# Shaping an antibody Fv against the D-alanyl carrier protein

Our target is the D-alanyl carrier protein from Bacillota: MEEKILAILEELCGDEVVREDLDINLTEEDLLDSLDYAELLTEIESAFGIVISPSEVAREDMDTPNKIIAQVKKRLTQ

Our starting Fv, with VH and VL each numbered sequentially, is: VH: QVQLVQSGAEVKKPGASVKVSCKAFGYGSTLGLIHWVRQAPGQGLEWVGWIVSTTGNTNYAQKFQGRVTMTRDTSISTAYMELSRLRSDDTAVYYCARPPRGRGHLSIWGQGTMVTVSS VL: DIQMTQSPSSVSASVGDRVTIACRASESIKNWLNWYQQRPGKAPQLLIYAASNLHSGVPSRFSGSGSGTDFTLTINSLQPEDFATYYCQQHKSSPRTFGGGTKLEIK

Computed backbone of the complex, before any changes:
């Protein structure tokens, strides 16, 4: 689960730093723009069958690798 | 519109240490992800490492592991690179740089800091 | 480490010429390659990111192409201000590595 998310993030951000610092802020570091974020949600649905609507979760709750992992894990255990 | 301004030139003896600073200026200026790149006289570019300003996490090229320390002070938007046990082949211009967007491209560069190591 | 090999190491050309610079990676780096221009005495400047995307403010006479291991930078209709050294750089994996540079000289 975590590895799939990190692989998606590495591809979208174009930088391996997302694997080496799981608390890096993807928005503040300009690693993930709004188009990339929309694609992230699509890739999560494709990989895990989970739909995360932009209206359901604040961007700030999805702005680090660890937060994204936590959001996916939460939905997989429900 | 972020600008990176580096500390002035340094002359050091072999065995000493040097600490170069890199300060972010401009509207909405934050440090961000700071890379350090050096260039010996007449030579190409060599990546030294990066520091993530928000976490303090670092990644150094193997060549510099054990001799380089990168730090930051977010309250003054300043990153630092310290290189210890200097030798003559550390003579180079040291640049800090950051991406304005991901994908690892370095679009914002400091002016460079010349470090000369001579006896 | 991913080695980046640039060729040629230098080239002499005239204003108005078309110049092509090659960069080869020792393993696939997808399109995670940047091109930088460095004028004498100045810091490098980003020209192209993601192999083919022009950075803001870069003249359209610059273009990049390639993916995987083989990449090119092309300058159409060379101008006097294009006299500089050009570097490719991969960011697929650490350590980030640069090509050895190509010095473009005006005849």

Every structure and outcome here is computed, and none has been confirmed by experiment.

## VH loop 3 and VL loop 1

We begin with VH arginine 103 to tyrosine, and predicted binding moves neither up nor down from the start. The arginine makes a salt bridge with target Asp36 and a backbone hydrogen bond with Cys13. Tyrosine gives up the bridge, keeps the backbone bond and extends that pairing to target Gly14. The charge seems dispensable, and the starting design remains the current lead.

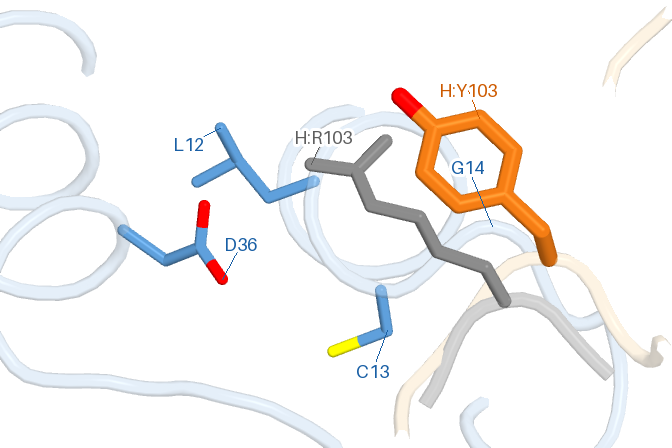
Here is VH arginine 103 (gray) to tyrosine (orange), with target Leu12, Cys13, Gly14 and Asp36 in blue. Only one of the repeated predictions is pictured each time, with dashes for its possible hydrogen bonds; the text counts only contacts that most of the models share.

Consider VL lysine 30 to serine: in the prediction, probably indistinguishable from the current lead. Lysine pairs with target Glu11, whereas the short serine finds no lasting partner. That salt bridge apparently contributes little, and the lead keeps its lysine.

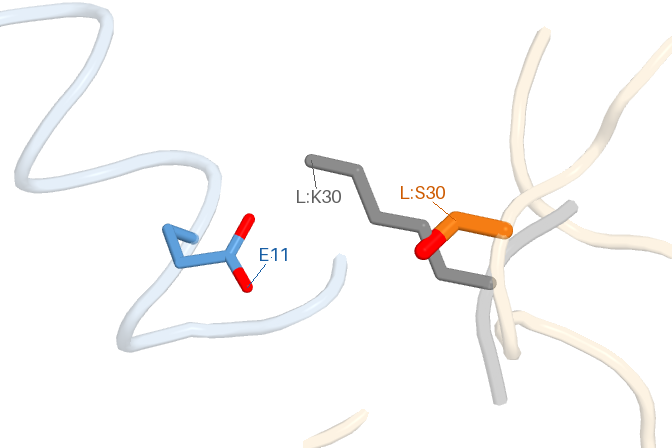
We see VL lysine 30 to serine beside target Glu11.

## Across the VH and VL loops

The next design combines VH asparagine 59 to tyrosine, VH arginine 98 to asparagine, VL tryptophan 32 to histidine and VL serine 94 to glutamate: modelled binding holds steady. VH Tyr59 rests against target Glu20 in place of a hydrogen bond, and VH Asn98 loses the salt bridge to Asp30. VL His32 only grazes the patch that tryptophan covered, while VL Glu94 gives up hydrogen bonds to target Glu16 and sits near the like charge of Asp15. A new bridge from VL Lys92 to target Glu10 may offset these losses. Nothing is carried forward.

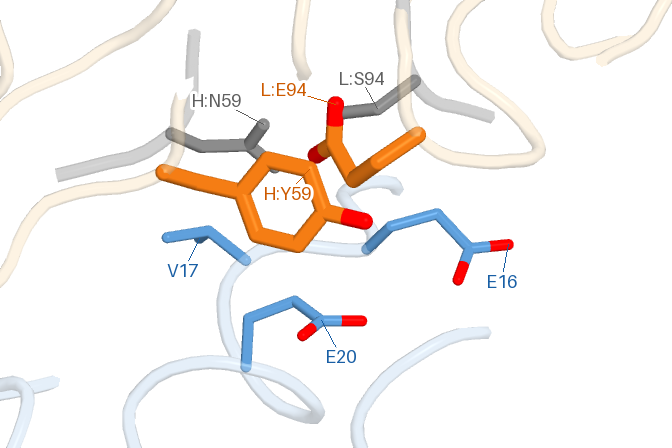
This shows VL serine 94 to glutamate and VH asparagine 59 to tyrosine, with target Glu16, Val17 and Glu20.

Now the binder is modified through VH leucine 33 to arginine and VH asparagine 57 to glutamine, and its predicted affinity falls. In the current lead, the VH Leu33 backbone bonds to target Glu29, and VH Asn57 bonds to and lies against Asp21. The variant cannot be placed reliably, so we have no new contacts to read. Longer side chains may disturb this close fit, but we cannot single out either replacement.

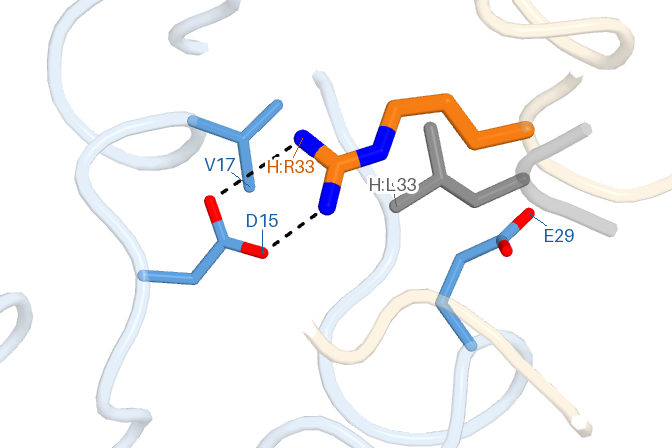
Here is VH leucine 33 to arginine, with target Asp15, Val17 and Glu29.

All told, the VH arginine 103 to phenylalanine design is expected to bind no differently from the current lead. Like tyrosine, phenylalanine pairs its backbone with target Cys13 and Gly14, and the bridge to Asp36 passes to VH Arg101. Again, position 103 seems not to need a charge. The lead is unchanged.

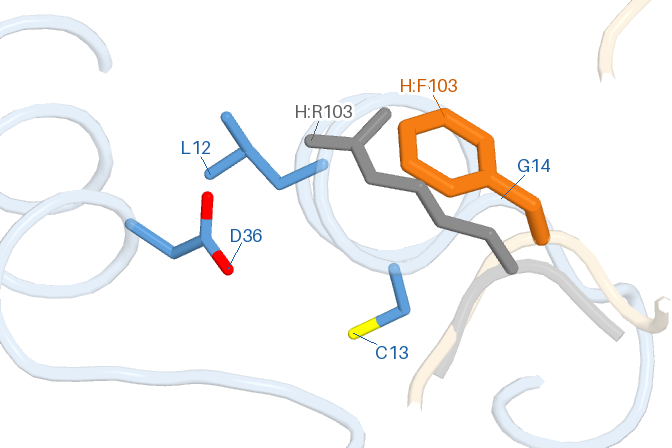
We see VH arginine 103 to phenylalanine, with target Leu12, Cys13, Gly14 and Asp36.

After VH tryptophan 50 to leucine and VH arginine 98 to glutamine, computed binding stays level, and neither replacement is kept. Leucine still meets target Val17 but no longer reaches Glu20, and glutamine drops the salt bridge to Asp30. Meanwhile, VH Leu33 settles against target Val17, Ile24 and Glu29, which may compensate.

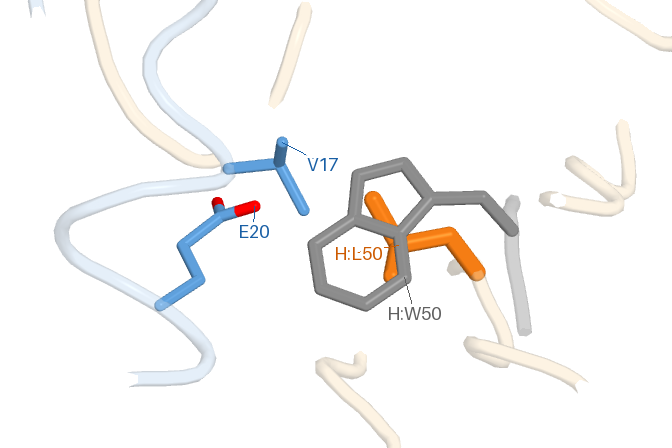
This shows VH tryptophan 50 to leucine beside target Val17 and Glu20.

Take VH glycine 104 to histidine with VL serine 93 to tyrosine: by prediction, probably looser than the current lead. The glycine only brushes target Gly14 and Asp15, and the serine brushes Glu16. No dependable arrangement emerges for the variant. One of the new rings may crowd the interface, but that is a guess, and both are set aside.

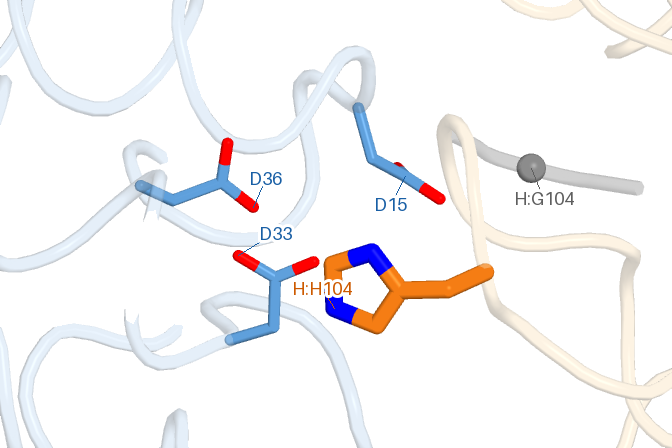
VH glycine 104 to histidine is laid onto the earlier design's pose, with target Asp15, Asp33 and Asp36.

Next, VL lysine 30 to serine with VL tryptophan 32 to phenylalanine: predicted binding holds steady, so the current lead stays. Serine again loses the bridge to target Glu11. Tryptophan covers target Glu10, Glu11 and Gly14, while the smaller phenylalanine covers only Glu10. Elsewhere, VH Thr54 gains packing against target Asn25 and Glu29. The large ring at VL 32 does not look essential.

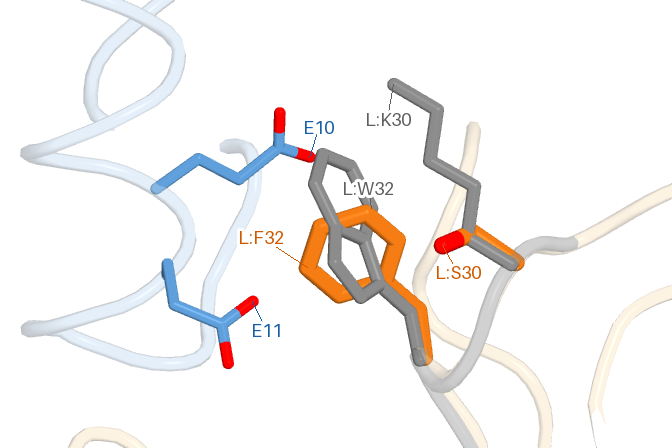
VL tryptophan 32 to phenylalanine and lysine 30 to serine appear with target Glu10 and Glu11, the old binder laid onto the new pose.

Here the binder changes through VH leucine 33 to valine and VL serine 93 to asparagine, and its modelled affinity stays about the same. Valine preserves the hydrogen bond to target Glu29, which makes sense, because that bond uses the binder's backbone. VL Asn93 bonds through its own backbone to target Glu16, which serine only skimmed, without evident benefit. Neither is adopted.

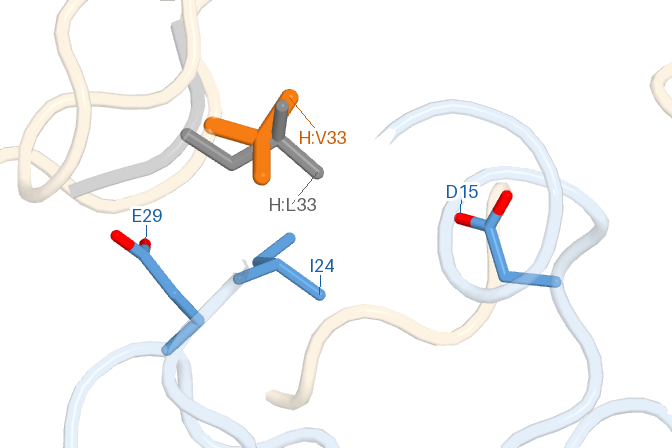
We see VH leucine 33 to valine, with target Asp15, Ile24 and Glu29.

Overall, the design with VH arginine 101 to lysine and VH arginine 103 to tryptophan is predicted to bind much like the current lead. Lysine stays against target Asp30 but lets go of Asp33. Tryptophan lies on target Gly14, giving up the Cys13 backbone bond and the Asp36 bridge. The salt bridges from both arginines therefore seem expendable, though the lead stays as it is.

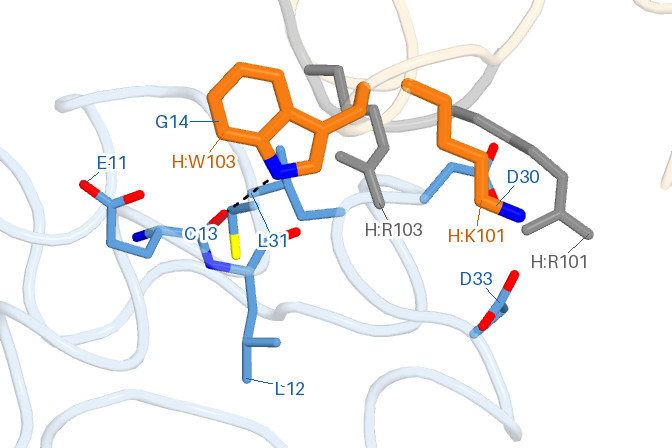
This shows VH arginine 103 to tryptophan and arginine 101 to lysine, with target residues including Cys13, Gly14, Asp30 and Asp33.

## Around VH loop 2 and its partner loops

With VH glycine 32 to lysine, leucine 33 to aspartate, serine 53 to aspartate and proline 100 to leucine, predicted binding moves downward. In the current lead, VH Leu33 bonds through its backbone to target Glu29, VH Gly32 and Ser53 lightly touch that glutamate, and VH Pro100 grazes Asp30. The variant's position on the target is uncertain. Aspartates so near Glu29 could be repelled, although this design does not isolate them.

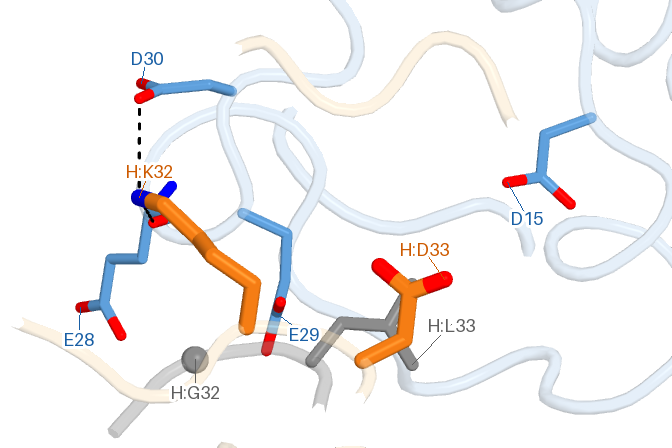
Here are VH glycine 32 to lysine and leucine 33 to aspartate, with target Asp15, Glu28, Glu29 and Asp30.

Consider VH threonine 54 to serine with VL tryptophan 32 to arginine: in the prediction, probably tighter than the current lead. Threonine hardly engages the target, whereas serine nestles against Asn25 and Glu29, hydrogen bonding to the Asn25 backbone and to Glu29. Shedding a methyl group may let it approach more closely. VL Arg32 trades ring packing for salt bridges with target Glu10 and Glu11, a natural match for that acidic patch. Hydrogen bonds also shift elsewhere, with VH Asn59 losing its bond to target Glu20. We cannot divide the credit, and both replacements enter the new lead.

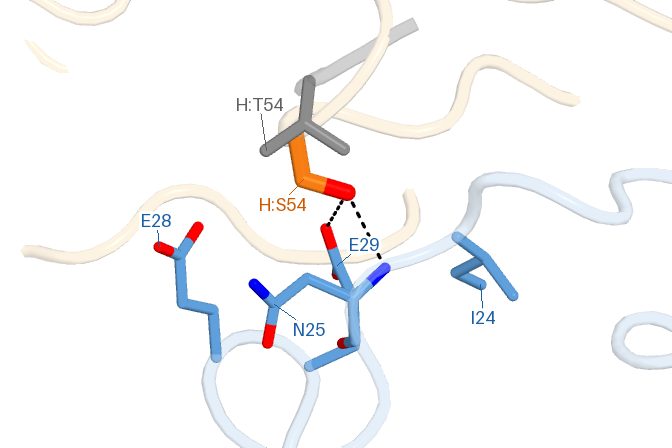
We see VH threonine 54 to serine, with target Ile24, Asn25, Glu28 and Glu29.

Now VH valine 52 to glutamate with VL lysine 92 to arginine: modelled binding deteriorates sharply against the current lead. The valine sits against target Asp21, Ile24 and Glu29, while the lysine scarcely reaches Glu16. We get no trustworthy structure for this complex. A carboxylate wedged beside a hydrophobic residue and acidic neighbours is the likelier culprit, but it is not tested alone. Both replacements are dropped.

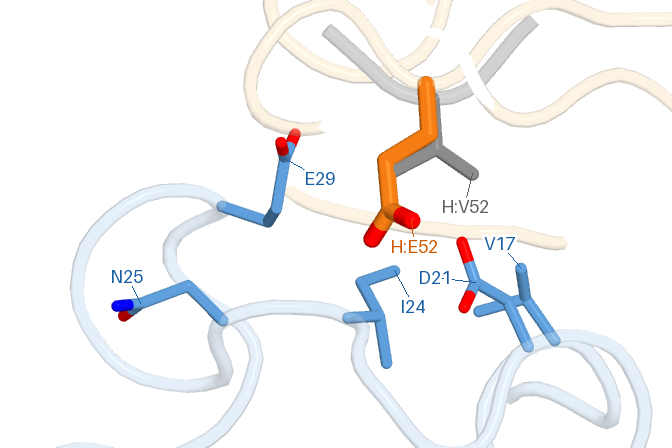
VH valine 52 to glutamate is laid onto the earlier design's pose, with target residues including Asp21, Ile24 and Glu29.

## VH loop 3 and the wider binding face

This time the binder is modified through VH arginine 103 to histidine, and its predicted affinity rises. In the current lead, the arginine offers just its backbone bond to target Cys13, with no bridge to Asp36. Histidine makes only a glancing contact with Cys13, so the contacts do not explain the gain. VH His103 is carried forward.

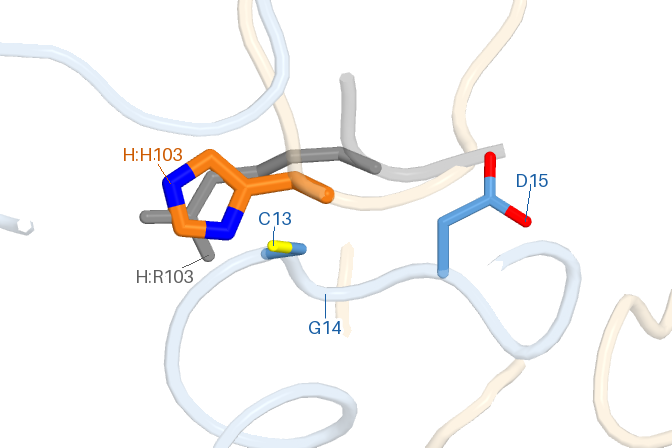
This shows VH arginine 103 to histidine, with target Cys13, Gly14 and Asp15.

All told, the VH asparagine 59 to valine design is expected to bind more weakly than the current lead. Asparagine lightly touches target Glu20, valine makes no lasting contact, and VL Ser93 loses a backbone bond to target Glu16. Tyrosine was tolerated here in an earlier combination, so perhaps this position suits a side chain that can reach Glu20. Asparagine stays.

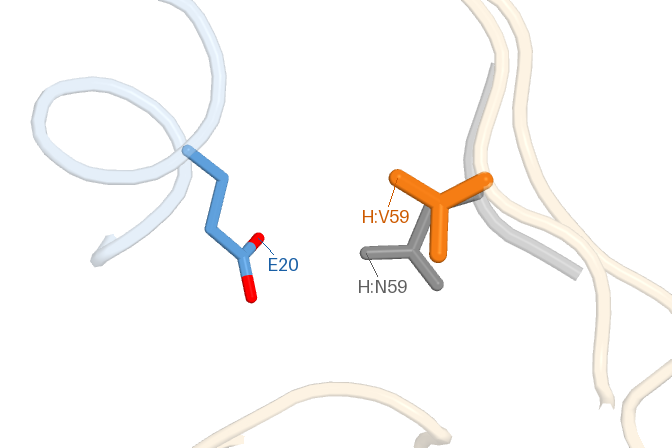
Here is VH asparagine 59 to valine beside target Glu20.

After VH arginine 101 to lysine, computed binding moves neither up nor down. The arginine now simply leans on target Asp30, and lysine loosens that contact while keeping the positive charge. That packing seems to matter little, and the current lead retains arginine.

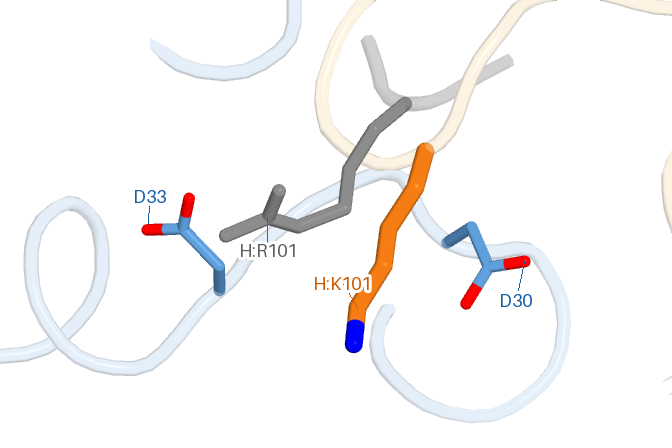
We see VH arginine 101 to lysine, with target Asp30 and Asp33.

Take VH proline 99 to asparagine, VH proline 100 to glutamate, VL histidine 55 to leucine and VL arginine 96 to lysine: by prediction, probably tighter than the current lead. Where proline merely brushed target Asp15, VH Asn99 hydrogen bonds to the backbone of Glu29 and Asp30, using a polar side chain that proline lacks. VL Lys96 keeps the bridge to target Glu20 and exchanges Asp15 for Glu16. VH 100 still only grazes target Asp30, and VL 55 has no stable contact before or after. The asparagine is a plausible contributor, but nothing isolates it, and all four replacements join the lead.

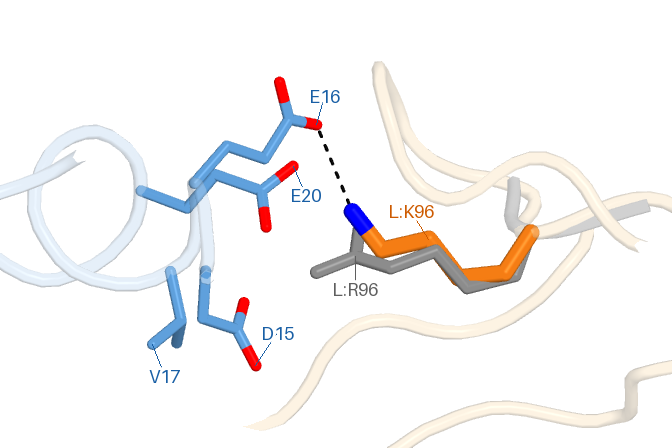
This shows VL arginine 96 to lysine, with target Asp15, Glu16, Val17 and Glu20.

Next, VH histidine 103 to tyrosine with VH glycine 104 to tryptophan: predicted binding improves over the current lead, and both are kept. Neither old residue holds a lasting contact with the target. Tyrosine now lies on target Cys13 and Gly14 and hydrogen bonds to the Glu11 backbone, while tryptophan finds no stable partner there. VL Arg32 swaps its bridge with target Glu10 for a bond to that residue's backbone, and VL Lys96 shifts from Glu16 to Asp15. Remember that tyrosine alone made no difference in the starting design. Its value may depend on the altered loop around it, or the tryptophan may act indirectly.

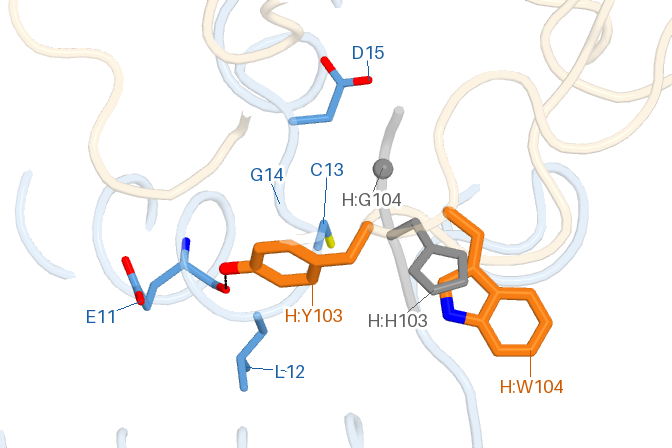
Here are VH histidine 103 to tyrosine and glycine 104 to tryptophan, with target Glu11 through Asp15.

## The interface as a whole

That design is the best overall, and it is predicted to bind far better than the start. It carries VH Ser54, Asn99, Glu100, Tyr103 and Trp104, together with VL Arg32, Leu55 and Lys96.

Its sequence is: VH: QVQLVQSGAEVKKPGASVKVSCKAFGYGSTLGLIHWVRQAPGQGLEWVGWIVSSTGNTNYAQKFQGRVTMTRDTSISTAYMELSRLRSDDTAVYYCARNERGYWHLSIWGQGTMVTVSS VL: DIQMTQSPSSVSASVGDRVTIACRASESIKNRLNWYQQRPGKAPQLLIYAASNLLSGVPSRFSGSGSGTDFTLTINSLQPEDFATYYCQQHKSSPKTFGGGTKLEIK

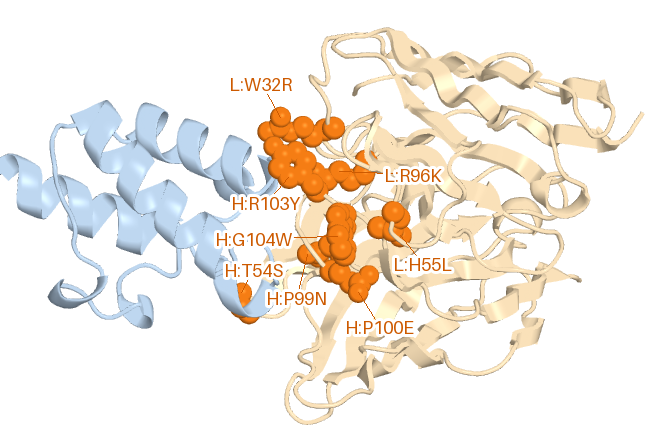
The whole final complex shows the target in pale blue and the binder in pale orange, with side chains that differ from the start as orange spheres.

So what does this target want? Along its acidic stretch from Glu10 to Glu20, the predictions favor well-placed positive side chains, with VL Arg32 at Glu11 and VL Lys96 at Asp15. They also favor an aromatic residue at VH 103, beside target Cys13 and Gly14, though only in the later leads. VH Trp50 supplies hydrophobic cover for target Val17, and VH 59 fares better as asparagine than as valine next to Glu20.

From target Asp21 to Asp30, the favored designs offer a close fit rich in hydrogen bonds. That means nonpolar side chains at VH 33 and 52, and small, neutral polar ones at VH 53, 54, 55, 57 and 99, with Ser54 and Asn99 reaching the target's backbone.

The predictions argue against acids at VH 33, 52 and 53, near target Glu29, although these were tried only in combinations and glutamate is tolerated at VH 100 and VL 94. They give no support to adding positive charge indiscriminately, either. The design with VH Arg33 fares worse, and salt bridges from VL 30 and VH 98, 101 and 103 can be lost at little computed cost. Even on so acidic a target, placement and fit appear to count for more than total charge.